Target, a DUF7716 domain-containing protein from Bacillota: MGKLIELREVLLNATDFNWEDSLFLSSSEKWSLSSQCFLFNLDDLEDDEDLPKFAIDSDFIYVLSMADVQDIVDNAQQQLLKCSELELFQAFHYYIKNDAFISFT

Starting antibody Fv, numbered sequentially along each chain: VH: EVQLVQSGAEVKKPGASVKVSCKASGYISTSYAYHWVRQAPGQGLEWIGGIIIGLGKAVYRRKFQGRVTMTADTSTSTVYMELSSLRSEDTAVYYCARSRQLSPDEVWGQGTLVTVSS VL: DVQVTQSPSSLSASVGDRVTITCRSSQSSDDEYNLVIISWYLHKPGKAPQLLIYETSSRYSGVPDRFSGSGSGTDFTLTISSLQPEDFATYYCMQHLNSLYTFGQGTKVEIK

Backbone model:
Amino acid sequence: MGKLIELREVLLNATDFNWEDSLFLSSSEKWSLSSQCFLFNLDDLEDDEDLPKFAIDSDFIYVLSMADVQDIVDNAQQQLLKCSELELFQAFHYYIKNDAFISFT
Amino acid sequence: EVQLVQSGAEVKKPGASVKVSCKASGYISTSYAYHWVRQAPGQGLEWIGGIIIGLGKAVYRRKFQGRVTMTADTSTSTVYMELSSLRSEDTAVYYCARSRQLSPDEVWGQGTLVTVSS
Amino acid sequence: DVQVTQSPSSLSASVGDRVTITCRSSQSSDDEYNLVIISWYLHKPGKAPQLLIYETSSRYSGVPDRFSGSGSGTDFTLTISSLQPEDFATYYCMQHLNSLYTFGQGTKVEIK
Repeated sequence: MGKLIELREVLLNATDFNWEDSLFLSSSEKWSLSSQCFLFNLDDLEDDEDLPKFAIDSDFIYVLSMADVQDIVDNAQQQLLKCSELELFQAFHYYIKNDAFISFT
Repeated sequence: EVQLVQSGAEVKKPGASVKVSCKASGYISTSYAYHWVRQAPGQGLEWIGGIIIGLGKAVYRRKFQGRVTMTADTSTSTVYMELSSLRSEDTAVYYCARSRQLSPDEVWGQGTLVTVSS
Repeated sequence: DVQVTQSPSSLSASVGDRVTITCRSSQSSDDEYNLVIISWYLHKPGKAPQLLIYETSSRYSGVPDRFSGSGSGTDFTLTISSLQPEDFATYYCMQHLNSLYTFGQGTKVEIK
């Protein structure tokens, strides 16, 4: 079972994580940079499983692949002279809501 | 230990152009961005614009759009700011500053005095 | 155009005084689409500006803990809890929004 980490650590260090993993966040809270999340490779599920047991037991939901998270971070960095964790979260939230990359122009 | 060393003071006439250089003492990374900030005598700090080194993409304050060009030469670890159609109100100390993506780190140059007078 | 207004324009203070400088943006933060980020700088004649506070409240490396930043929306504050002799300088807030950076007009802190 993977260890819980803060969303800020995932966003600030996105390239340190495996692009094949999926990002999970709790459905029971409004998300922030301090939100607990975990990463899990869905290829590790058994054929009769839809979600990892920890996600079911703890009300975590799939949010994005780490590949998508890495693309969001890269896109934000290409637009901003200095990209902060605050702008990374804004880009992350925008993508989830709009299924599109944010524009900072 | 990184330092930004700027070119020396310049005296220019109205209508001329000036090109100020900013050289990093270490190697330059595509993850760096450079900002140009000026201070006219008796005035506050004013951001002019910036450039992302790896992309060569520049962003300028609207006031300077059309008069300023920012470029970089990665082979010499040097960035440039050229300001054209100079006016007396462009007399100022011009600073370069370097930032890195996803980091609060920044480094400043020593400043370059540009004087525009008839 | 976005404007950033500092208050006061200048002040006189003694060593040990608590000093408060405010910065107001003409544009409010919108967590979904617009994010106003405030930094604070110290500037002395003949020297380059020095970053004190970034992202509203985070202290830059090496900055003493007597410096603190706070605020949200349009109103932001730099506080120096106990003014030291080396703190007499001009202070600027700087707002960045969508790759555009705007300095306030500055606040000169002078020794009484």

Every structure here is a computed model of the binder on its target, and every binding outcome is a prediction from those models, not a measurement.

The first design carries VH L102T, in CDR-H3. Leu102 rests against target Gln77, Cys83 and Leu88 and shares a backbone hydrogen bond with Cys83. Predicted affinity decreases relative to the starting Fv, which remains the current lead. The variant cannot be placed reliably on the target, so its contacts are unknown. Threonine is shorter and more polar than leucine and probably covers this largely nonpolar patch poorly.

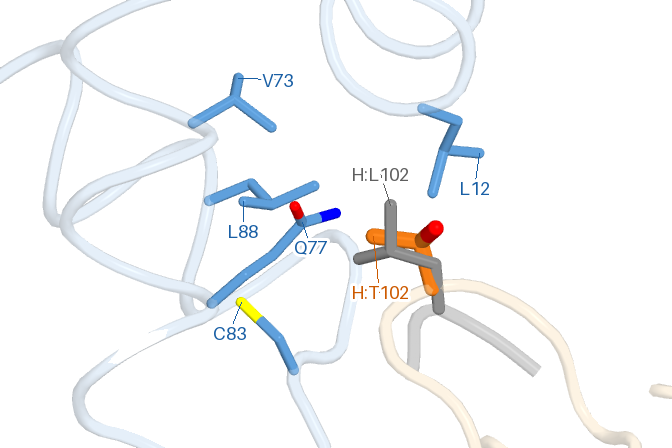
VH L102T near target Val73, Gln77, Cys83 and Leu88, with the old side chain gray, the new one orange and target residues blue. The close-ups each come from a single predicted structure, whose polar contacts are dashed; the text follows the consensus of the predictions, so the two can differ.

VL I37V shortens a CDR-L1 side chain that lies against target Leu86 and Glu87. The models suggest that it impairs binding, and Ile37 stays. No dependable complex emerges. Valine keeps the branched shape but has one carbon fewer, so the extra reach of isoleucine may be needed to meet this target helix.

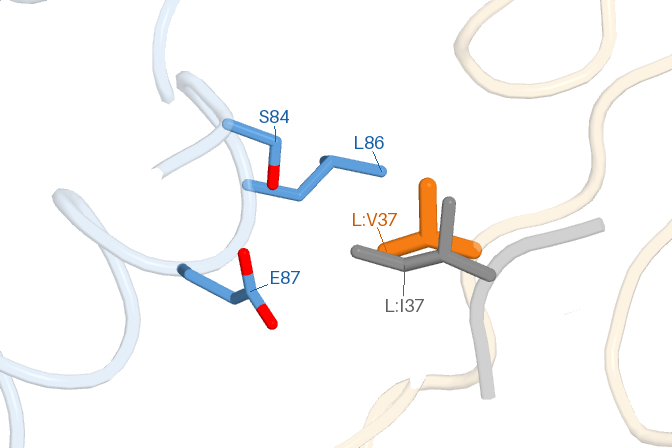
VL I37V with target Ser84, Leu86 and Glu87.

VH L102S puts a small polar residue in place of the leucine that touches target Gln77, Cys83 and Leu88. Set against the current lead, the variant has inferior predicted binding and is dropped. Its position on the target is too uncertain to read contacts from. Serine and threonine can both supply the same backbone hydrogen bond as leucine, which points to lost hydrophobic bulk as their shared problem.

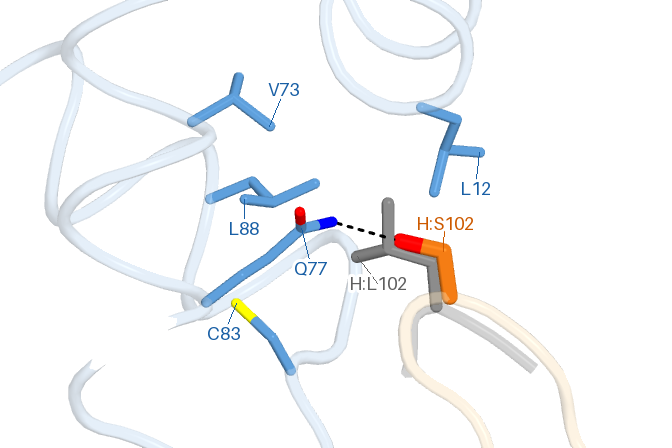
VH L102S with target Val73, Gln77, Cys83 and Leu88.

VH I52V trims a CDR-H2 residue that contacts Leu80 and Leu81 in a target loop. For modelled binding, the replacement is neutral, and the current lead keeps Ile52. Valine still touches Leu81 but no longer reaches Leu80. In this background, the Leu80 contact appears to contribute little.

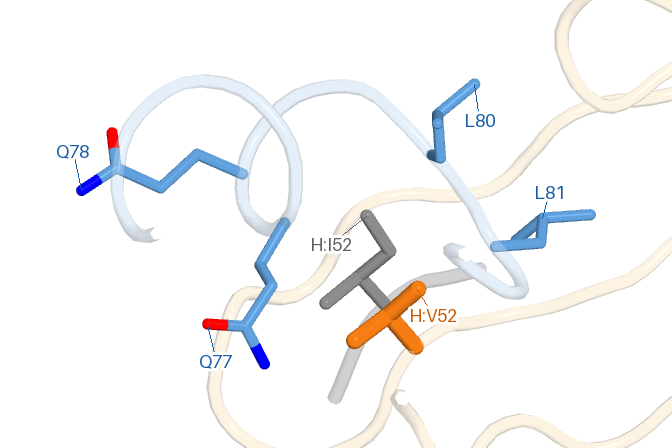
VH I52V with target Gln77, Gln78, Leu80 and Leu81.

VH P104A removes a CDR-H3 proline that only grazes target Lys82. Computed affinity is maintained, and the replacement is not carried forward. Alanine makes the same glancing contact. Proline restricts the backbone more than alanine does, but neither that rigidity nor the ring itself seems important here.

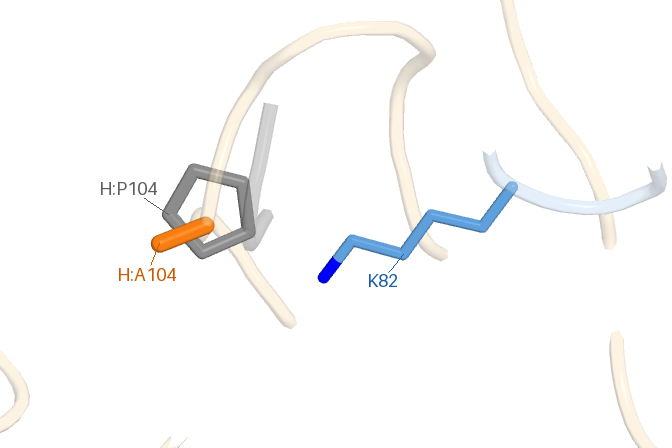
VH P104A with target Lys82.

VH Q101I replaces a CDR-H3 glutamine that lies along target Gln77 and hydrogen bonds to the backbone of Gln77, Leu80 and Cys83. It is predicted to impair binding, so Gln101 is retained. The modelling gives no trustworthy arrangement for the complex. An isoleucine side chain cannot form hydrogen bonds, and it would likely leave those target backbone groups without a partner.

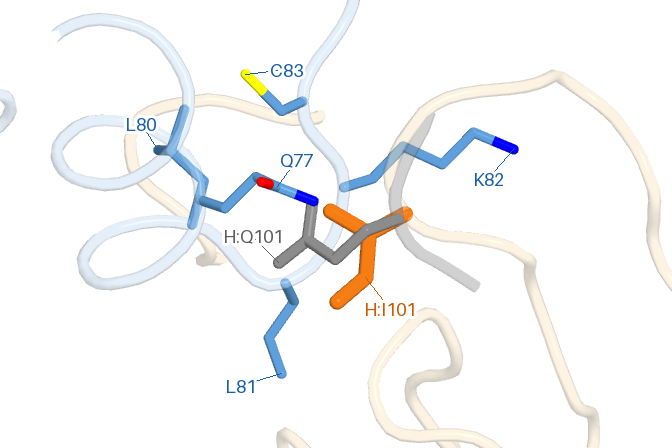
VH Q101I with target Gln77, Leu80, Leu81, Lys82 and Cys83.

VH L55V changes the CDR-H2 leucine that sits against target Gln78. Compared with the current lead, the variant shows far superior predicted binding and takes its place. Val55 still touches Gln78, and the differences appear elsewhere. VH Ile52 gains target Gln79, VH Leu102 gains target Val73, and the backbone-to-backbone bond with target Cys83 passes from Leu102 to VH Gln101, whose side chain lets go of Cys83. VL Glu32 loses its salt bridge to target Lys97. The binder may settle differently on the target, but the contact at position 55 does not explain so large a gain.

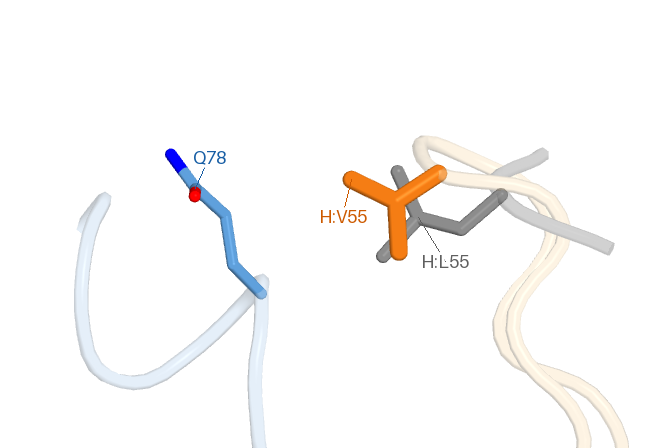
VH L55V with target Gln78.

VH V55Y puts a large aromatic residue at the same position, where valine touches only target Gln78. The replacement is neutral for predicted binding, and Val55 stays. Tyrosine contacts target Gln77 and Gln78 and hydrogen bonds to Asp74, while VL His96 loses contact with target Lys82. The added contacts bring no net benefit. Since tyrosine does as well as valine, small size alone cannot account for valine's advantage over leucine.

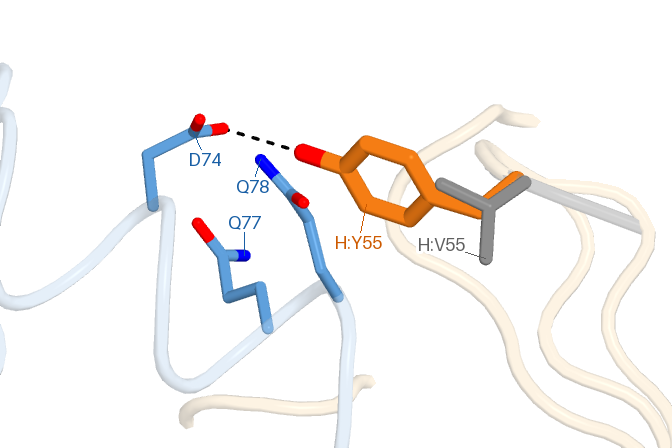
VH V55Y with target Asp74, Gln77 and Gln78.

VL S99N alters a CDR-L3 serine that touches target Leu81 and hydrogen bonds to its backbone. Predicted affinity increases, and this design, which also carries VH L55V, becomes the current lead. Asn99 bonds to the backbone of both target Gln79 and Leu81 and rests against Leu80 and Leu81, although VL His96 loses its contact with target Lys82. The longer amide, with separate donor and acceptor groups, probably spans this stretch of backbone better than a hydroxyl.

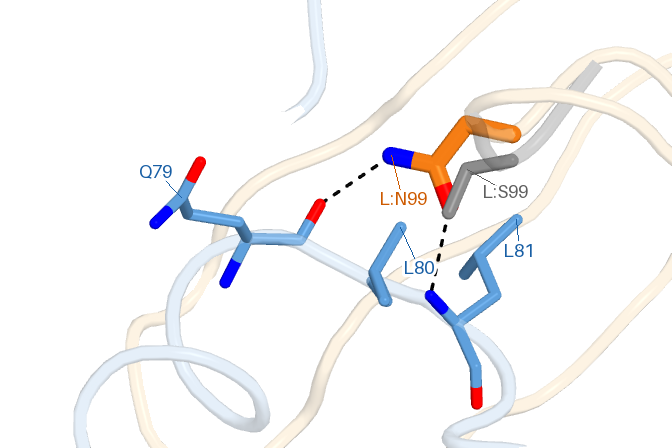
VL S99N with target Gln79, Leu80 and Leu81.

VL N98G removes the neighbouring side chain, which touches Thr105 at the end of the target chain. It probably makes no difference to modelled binding, and Asn98 is kept. Glycine only brushes target Leu80 and Glu87. The Thr105 contact appears dispensable, perhaps because chain ends tend to be mobile.

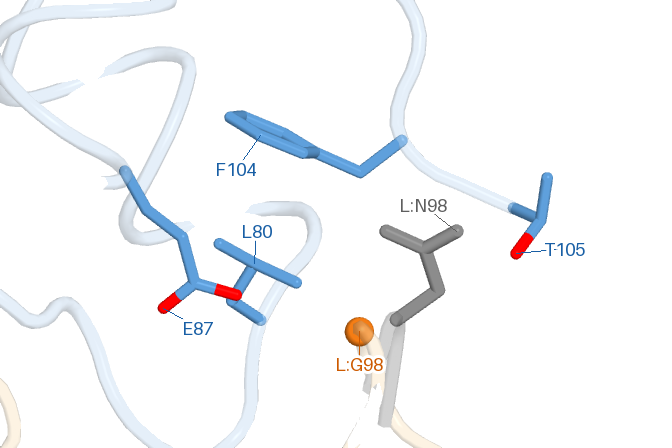
VL N98G with target Leu80, Glu87, Phe104 and Thr105.

VH I52V is now made in the current lead, where Ile52 contacts target Gln79, Leu80 and Leu81. Against that lead, the variant's computed binding is far inferior, and it is set aside. Valine keeps only Leu81. Elsewhere, VL Tyr33 and Asn98 gain hydrogen bonds to target His93 and Glu87 respectively, while VL Glu32 loses its bond to target Gln90 and Asn98 leaves target Thr105. The same replacement is neutral in the starting Fv. It may cost more here because isoleucine now covers three target residues and shortening it gives up two.

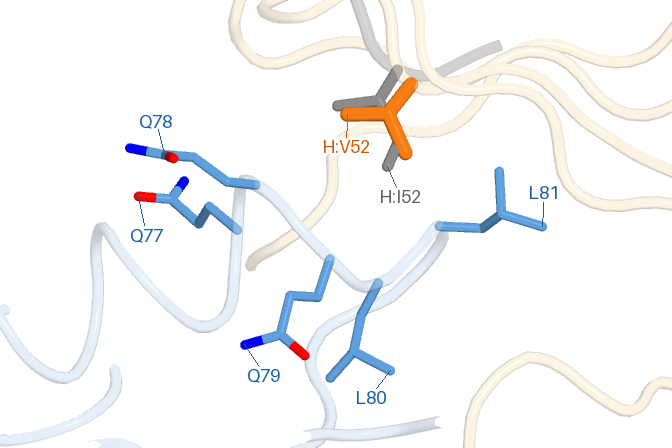
VH I52V with target Gln78, Gln79, Leu80 and Leu81.

VH I52L keeps the size of the side chain that touches target Gln79, Leu80 and Leu81 but moves its branch point. For predicted binding, it is detrimental, and Ile52 remains. Leucine touches target Gln78 and Leu80, giving up Gln79 and Leu81. CDR-H3 contacts also change: the backbone bond to target Cys83 returns from VH Gln101 to Leu102, which loses target Val73, and VH Arg100 loses its bond to target Lys82. A new salt bridge from VH Glu106 to Lys82 and a contact from VL Ile37 to target Leu86 do not compensate. Shape seems to matter at position 52 as well as hydrophobic volume.

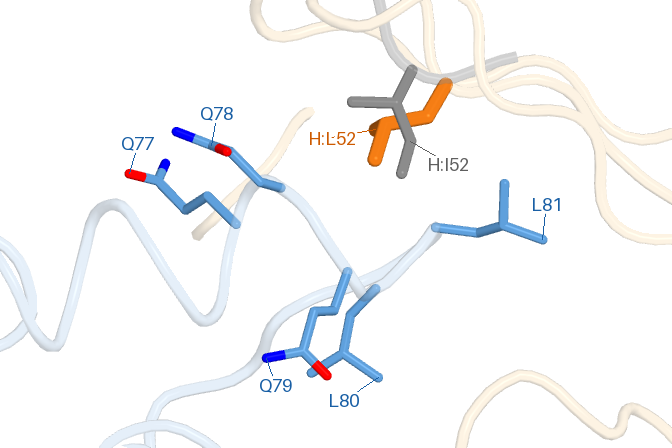
VH I52L with target Gln78, Gln79, Leu80 and Leu81.

VH R100H changes a CDR-H3 arginine whose backbone hydrogen bonds to target Lys82. Expected affinity increases, and the replacement joins VH L55V and VL S99N in the current lead. His100 keeps the same backbone bond. VH Ser31 gains a hydrogen bond to target Gln77, and VL Tyr33 and Ile37 gain contacts with target Gln90 and Ser84 respectively. VH Leu102 loses target Leu88, and VL Asn98 loses target Thr105. The benefit is probably indirect, through loop shape or reduced positive charge near Lys82, but the contacts do not settle it.

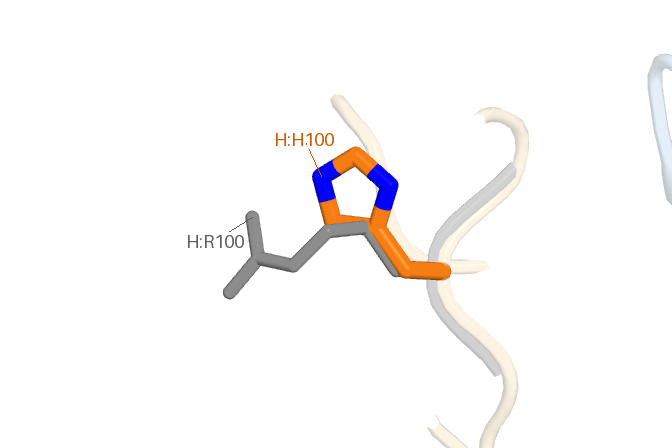
VH R100H, with no target residue close enough to be drawn.

VL E32L replaces a CDR-L1 glutamate that hydrogen bonds to target His93 through its side chain and to Gln90 through its backbone. It is predicted to make no real difference to binding, and Glu32 stays. Leucine makes neither bond and only skims Gln90, which also loses its contact with VL Leu35. These polar bonds may be worth little because water can serve the same groups.

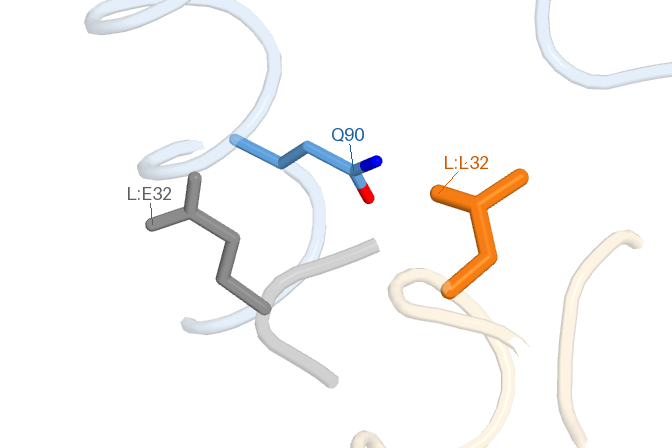
VL E32L with target Gln90, the old binder laid onto the new pose.

VL E55A removes a CDR-L2 carboxylate. Glu55 touches target Ser84 and Glu85 and hydrogen bonds to the Glu85 backbone, with the two negative charges close together. The variant's modelled binding is indistinguishable from that of the current lead, so it is not adopted. Alanine has no consistent contact with the target. Relief of charge repulsion may offset the lost contacts, or the position may simply matter little.

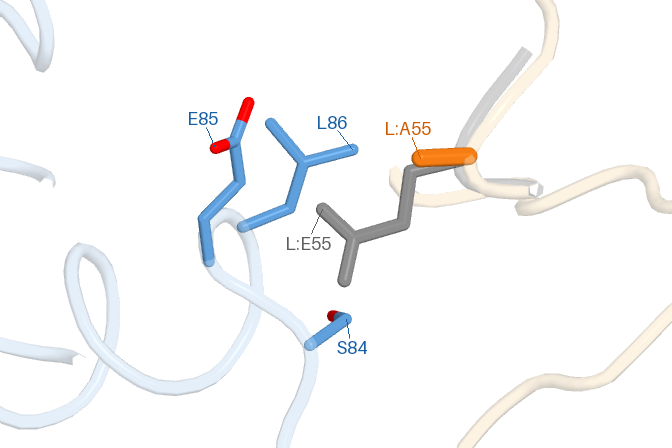
VL E55A with target Ser84, Glu85 and Leu86.

The best design overall is VH L55V + VH R100H + VL S99N, with a confidently modelled interface and far better predicted binding than the starting Fv: VH: EVQLVQSGAEVKKPGASVKVSCKASGYISTSYAYHWVRQAPGQGLEWIGGIIIGVGKAVYRRKFQGRVTMTADTSTSTVYMELSSLRSEDTAVYYCARSHQLSPDEVWGQGTLVTVSS VL: DVQVTQSPSSLSASVGDRVTITCRSSQSSDDEYNLVIISWYLHKPGKAPQLLIYETSSRYSGVPDRFSGSGSGTDFTLTISSLQPEDFATYYCMQHLNNLYTFGQGTKVEIK

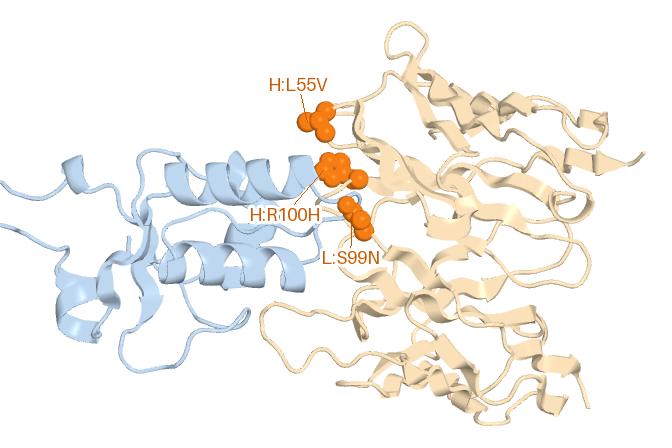
The whole final complex, with the target pale blue, the binder pale orange and the side chains of VH Val55, VH His100 and VL Asn99 as orange spheres.

The predictions favor a binder that grips the target from Gln77 to Cys83, covering its leucines and hydrogen bonding to its backbone. Target Leu81 is surrounded by VH Ala33, His35, Trp47 and Ile52 and by VL Asn99 and Tyr101. Amide side chains at VH 101 and VL 99 suit the target backbone. Hydrophobic side chains with enough reach are preferred at three sites: isoleucine at VH 52, leucine at VH 102 and, against the helix that follows the target loop, isoleucine at VL 37. VH 55 does better with valine or tyrosine than with leucine, and VH 100 with histidine than with arginine, for reasons the direct contacts leave open.

The models argue against small polar residues at VH 102, isoleucine at VH 101, valine at VL 37, and shortening or rebranching VH Ile52 once it spans target Gln79 to Leu81. VH Pro104 and VL Glu32, Glu55 and Asn98 each tolerate the one replacement tried, so their side chains appear to carry less of the predicted binding.